# Reading a minibinder interface on a twitching motility protein

A tyrosine on a helix near the N-terminus marks this site on a bacterial twitching motility protein. Nearby lie an acidic turn, a proline-containing loop and a largely hydrophobic helical surface. The binder has 78 residues and three helices. All structures and binding outcomes here come from computation, not measurement.

Target sequence: MRKQEIDQILSQMLYAFDNVSDLNITVGKPFQVENSGQLVKVPLKPAISTITPFQSERLALNLINGDRRLTETLIKEGSCDLSYELDSGERFRVNIFSQSGNYSIVLRKLATDIPTIEQLNLPEAFGKMALEKMALFS

Starting binder: MPHFDLSGLSPAARRLLVRVVERIVLLEALKAQGASEEAIEKVRDHARKFHRAFVNVVGANNEDYQGLFEYLEEQIEQ

Mutations are always in the binder. Each design is built on and compared with the template, the best design so far.

## Helices 1 and 2 across the site

Is A53H deleterious to binding of the target? Yes, it is predicted to be severely deleterious. A53, on helix 2, only grazes target S88, and with histidine the binder has no reliable placement. The ring may need more room than this spot offers.

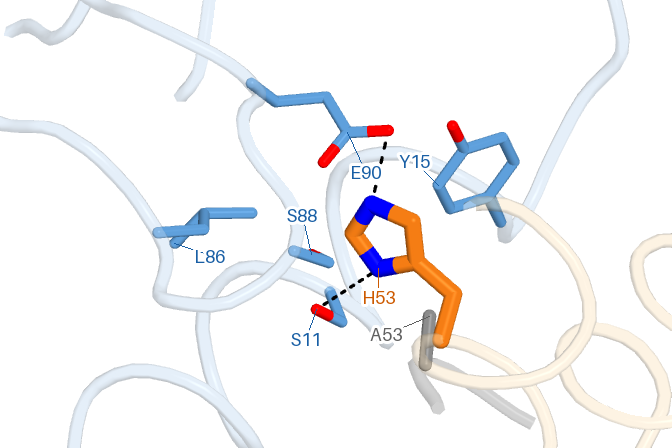
A53H near target Y15, L86 and S88, with the old side chain gray, the new one orange and target residues blue. Only one of the repeated predictions is pictured each time, with dashes for its possible hydrogen bonds; the text follows the consensus of the predictions, so the two can differ.

Does E22R/K49Y/R52Q hurt binding? Yes, predicted binding suffers greatly. In the template, E22 on helix 1 rests against target I117 and A130. On helix 2, K49 touches target I114, and R52 hydrogen-bonds to the backbone of target D87. No dependable complex emerges, and the charge reversal at 22 cannot be separated from the two lost positive charges.

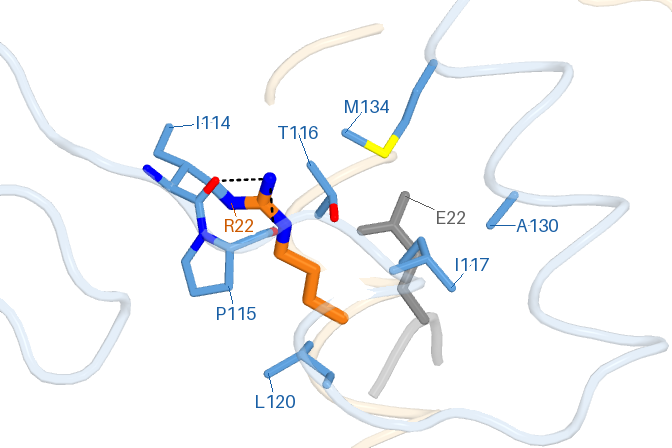
E22R among target T116, I117 and A130.

Would ordering R23Q/H46W give me a better binder? Yes, a better one by prediction, and it becomes the template. Q23 on helix 1 keeps the arginine's hydrogen bond to the backbone of target P115. On helix 2, W46 retains the histidine's contacts with target I114 and P115 and also reaches G89 and T112. The broader ring plausibly covers this loop better, though either mutation could be responsible. The gain comes despite lost hydrogen bonds at the binder's N-terminus.

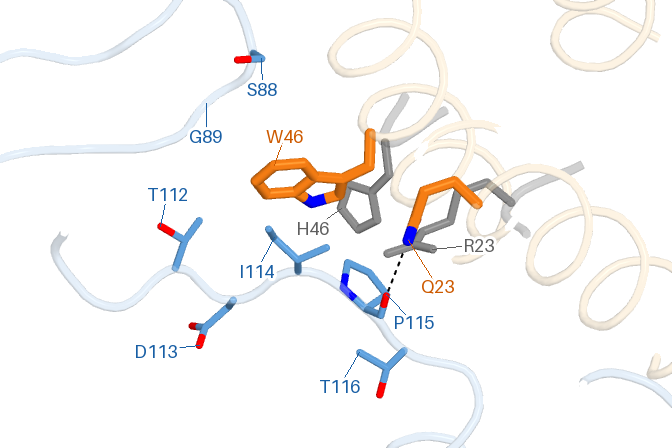
H46W and R23Q beside target G89, T112, I114 and P115.

## The tyrosine and the neighboring loops

Is L16R harmful or helpful to the complex? Very harmful, in the prediction. L16, on helix 1, lies against target Y15, whereas the arginine variant finds no convincing position. A long, charged side chain probably suits this aromatic contact poorly.

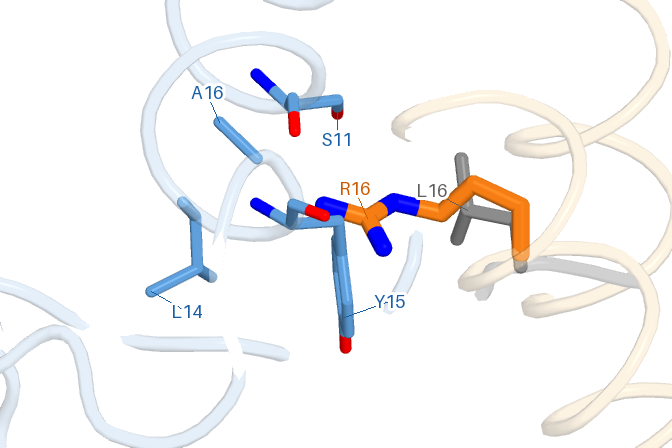
L16R, overlaid on the template's pose, near target S11, L14 and Y15.

Is Q23E/K49R deleterious to binding? Yes, strongly so in the model, which gives no trustworthy complex. The template's Q23 hydrogen-bonds to the backbone of target P115, while K49 now sits against target S88. Proline's backbone can only accept a hydrogen bond, and charged glutamate cannot donate one. That makes Q23E a suspect, although this pair alone cannot settle it.

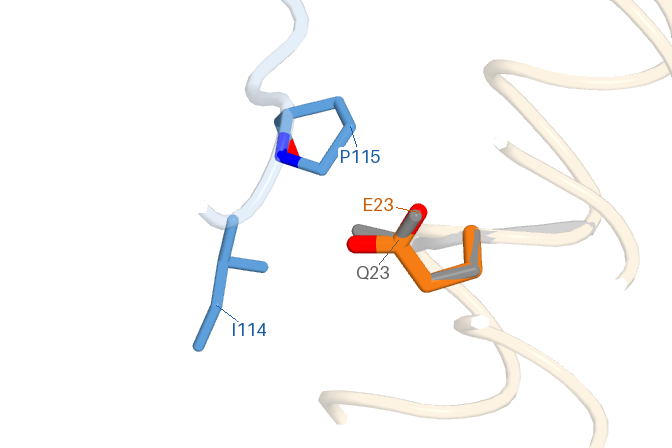
Q23E, overlaid on the template's pose, beside target I114 and P115.

Does P11H/V57L hurt binding? Yes, it is expected to hurt badly. P11 on helix 1 brushes target Y15 and A16, and V57 on helix 2 contacts target Q12. The variant's placement is uncertain. Both replacements are larger, so crowding is possible, as is disturbance of helix 1 when its proline goes.

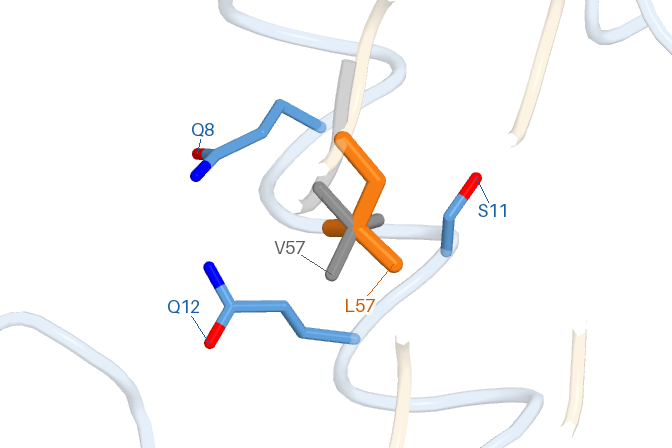
V57L facing target Q8, S11 and Q12.

Would ordering L16Y give me a better binder? No, the prediction is for a far worse one. Two tyrosines might seem natural partners, but replacing the leucine against target Y15 leaves no credible binding arrangement. Together with L16R, this suggests that position 16 tolerates little extra bulk or polarity.

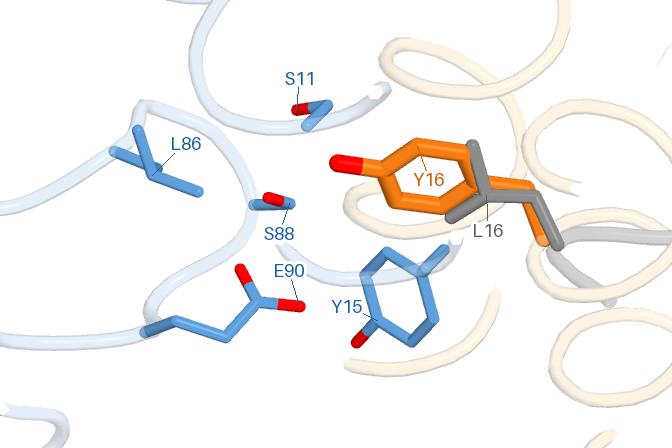
L16Y, overlaid on the template's pose, near target S11, Y15 and L86.

Is K49R harmful or helpful to the complex? It is computed to be helpful, and is carried forward. The lysine touches target S88, while the arginine lies against D87. Nearby, binder F50 gains contact with target S88, and binder R52 forms a salt bridge with D87. Arginine's broad, positively charged tip seems to suit this acidic turn. The result also points to Q23E as the liability in Q23E/K49R.

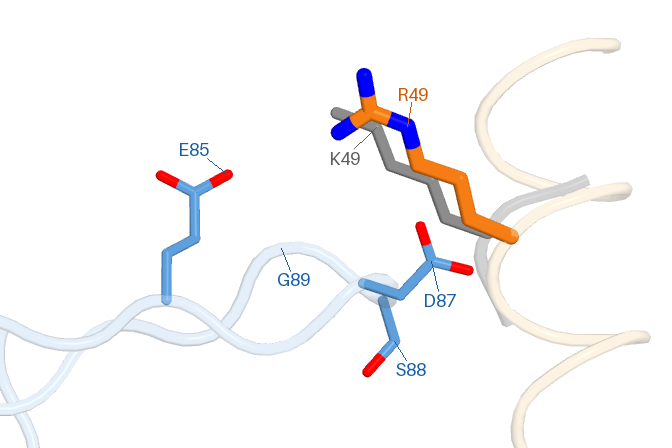
K49R beside target E85, D87 and S88.

Is S10D/V25I deleterious to binding? No, it is predicted to be advantageous, and this design becomes the template. In the loop before helix 1, S10 scarcely reaches target K45, whereas D10 forms a salt bridge with it. On helix 1, I25 keeps the valine's contacts with target A130 and K133 and trades M129 for I117. Binder R19 also gains a hydrogen bond to target Y15. The charge pair is an appealing explanation, but neither mutation is tested alone.

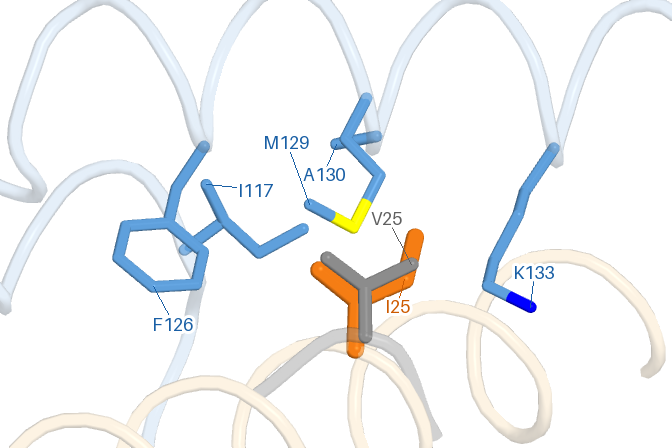
V25I among target I117, M129, A130 and K133.

Does A12I/R49K hurt binding? Yes, modelled binding is much poorer, with no reliable placement. A12 on helix 1 nestles against target Q12 and Y15, where isoleucine may be too large. R49, which in this template forms a salt bridge with target E85, reverts to the less favored lysine. Both changes could contribute.

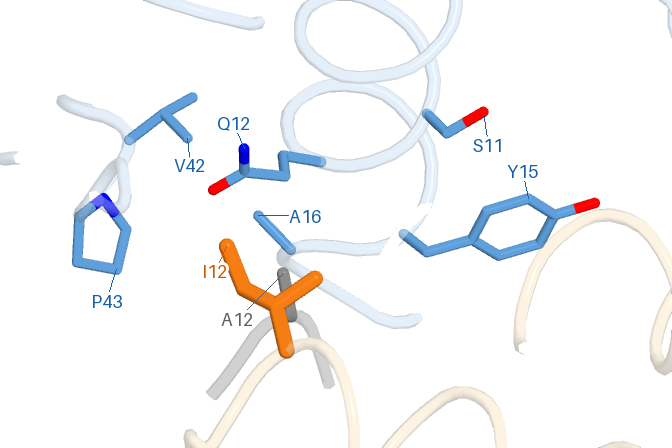
A12I near target Q12, Y15 and A16.

## Helix 1 and the N-terminal tail

Would ordering R19K/L26I give me a better binder? No, a roughly equivalent one by prediction, so the template stays. Both positions are on helix 1. K19 still lies against target Y15 but lacks the arginine's hydrogen bond. I26 keeps the leucine's contacts with target P115 and L120 and adds T116 and I117. A loss and a gain may cancel, or both may matter little.

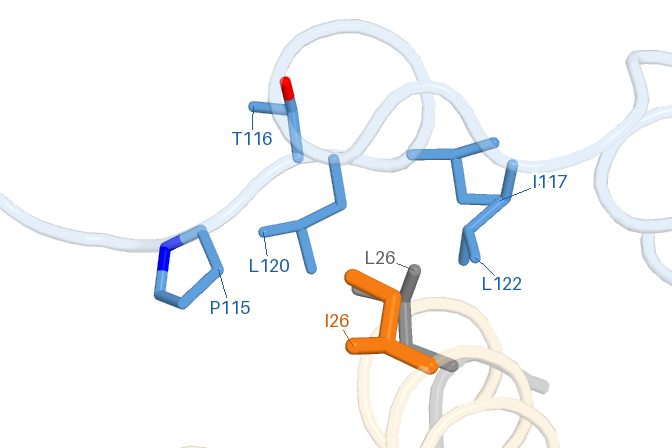
L26I against target P115, T116, I117 and L120.

Is M1G harmful or helpful to the complex? It is predicted to be very harmful. M1, at the tip of the binder's tail, touches target L136. Glycine removes that hydrophobic side chain, and the binder no longer has a well-defined position. So peripheral a contact hardly explains so large an effect.

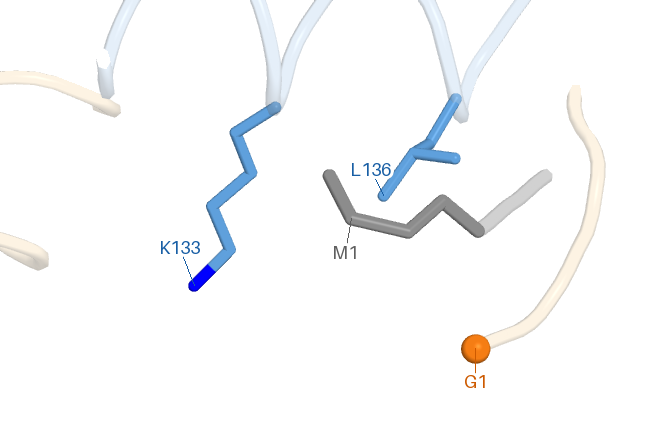
M1G near target K133 and L136.

Is M1G/I25V/L26I deleterious to binding? No, it is advantageous in the model, and becomes the template. G1 retains only a faint contact with target L136. V25 touches target I117, A130 and K133, as the isoleucine does, and I26 again adds T116 and I117. The branched side chains at 25 and 26 may fit better in this combination. The contacts do not explain why M1G is tolerated here, but methionine is evidently not always needed.

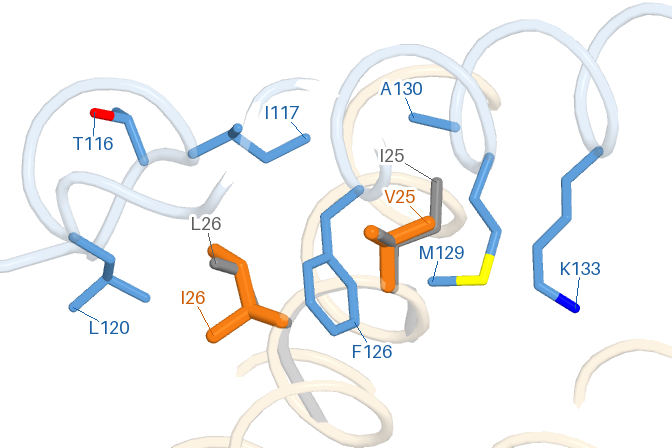
L26I and I25V near target T116, I117, L120 and A130.

Does E22Q/A29K hurt binding? Yes, predicted binding drops sharply. On helix 1, E22 lies against target T116 and I117 and hydrogen-bonds to the I117 backbone, while Q22 only skims I117. Farther along, A29 touches target L122 and F126, but K29 keeps only F126. Binder R19 also loses its hydrogen bond to target Y15. Glutamate may be the better acceptor for a backbone NH, and lysine may suit the hydrophobic patch poorly; their shares are unresolved.

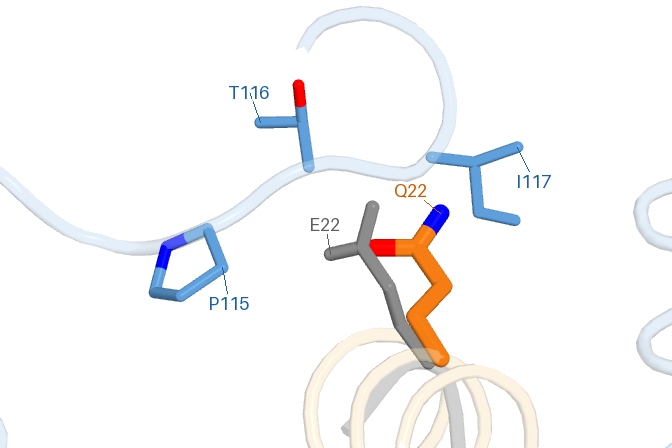
E22Q beside target P115, T116 and I117.

## The tyrosine and the acidic turn

Would ordering L16M/R19S give me a better binder? No, it is expected to be much worse. M16 still touches target Y15, but the short S19 loses the arginine's packing and hydrogen bond there and finds no lasting partner. The binder shifts, gaining contacts around target A130, M134 and F137 while its A12 and R15 stop packing against Y15. A weakened hold on the tyrosine is a plausible cause, though neither mutation is isolated.

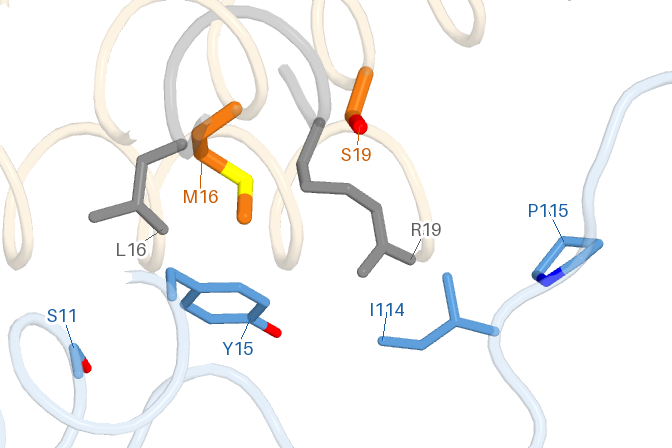
R19S and L16M near target S11 and Y15.

Is R15E/R49W/F50N harmful or helpful to the complex? Highly harmful, by prediction, leaving no dependable complex. Binder R15, on helix 1, forms a salt bridge with target D18 and hydrogen-bonds to the target backbone at Y15 and A16. On helix 2, R49 pairs with target E85, and F50 covers target S88, E90 and I114. The mutations put a negative charge near D18, remove the partner of E85 and give up an aromatic surface. Any of these could be costly.

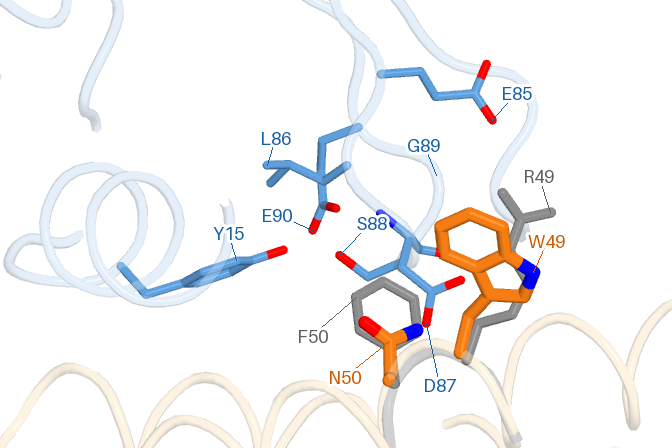
R49W and F50N, overlaid on the template's pose, near target E85, D87, S88 and E90.

## What the target wants from a binder

The best design carries M1G/S10D/R23Q/L26I/H46W/K49R, with position 25 back to valine. Its interface is modelled with confidence, and its predicted binding is far better than that of the starting binder.

Final binder: GPHFDLSGLDPAARRLLVRVVEQIVILEALKAQGASEEAIEKVRDWARRFHRAFVNVVGANNEDYQGLFEYLEEQIEQ

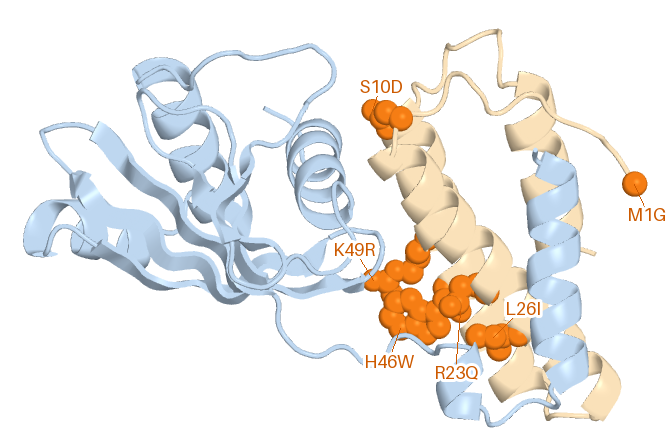
The final complex, with the target pale blue, the binder pale orange and side chains that differ from the start as orange spheres.

Around target Y15, the predictions favor a small residue at binder position 12, leucine at 16 and a long, basic side chain at 19. They favor complementary charges elsewhere: binder R15 for target D18, R49 for E85, R52 for D87, and D10 and E28 for K45 and K133.

Along the target's proline loop and the start of the next helix, the favored binder has a hydrogen-bond acceptor at 22, a donor at 23 and aromatic rings at 46 and 50. Compact hydrophobic residues at 21, 25, 26 and 29 cover the target's helical surface, while binder F4, L17, L68 and Y71 gather around target F137.

The predictions argue against arginine or tyrosine at 16, histidine at 53 and, by inference, glutamate at 23. Most other preferences rest on grouped mutations or modelled contacts and are less certain. As M1G shows, a mutation's predicted effect can depend on the changes that accompany it.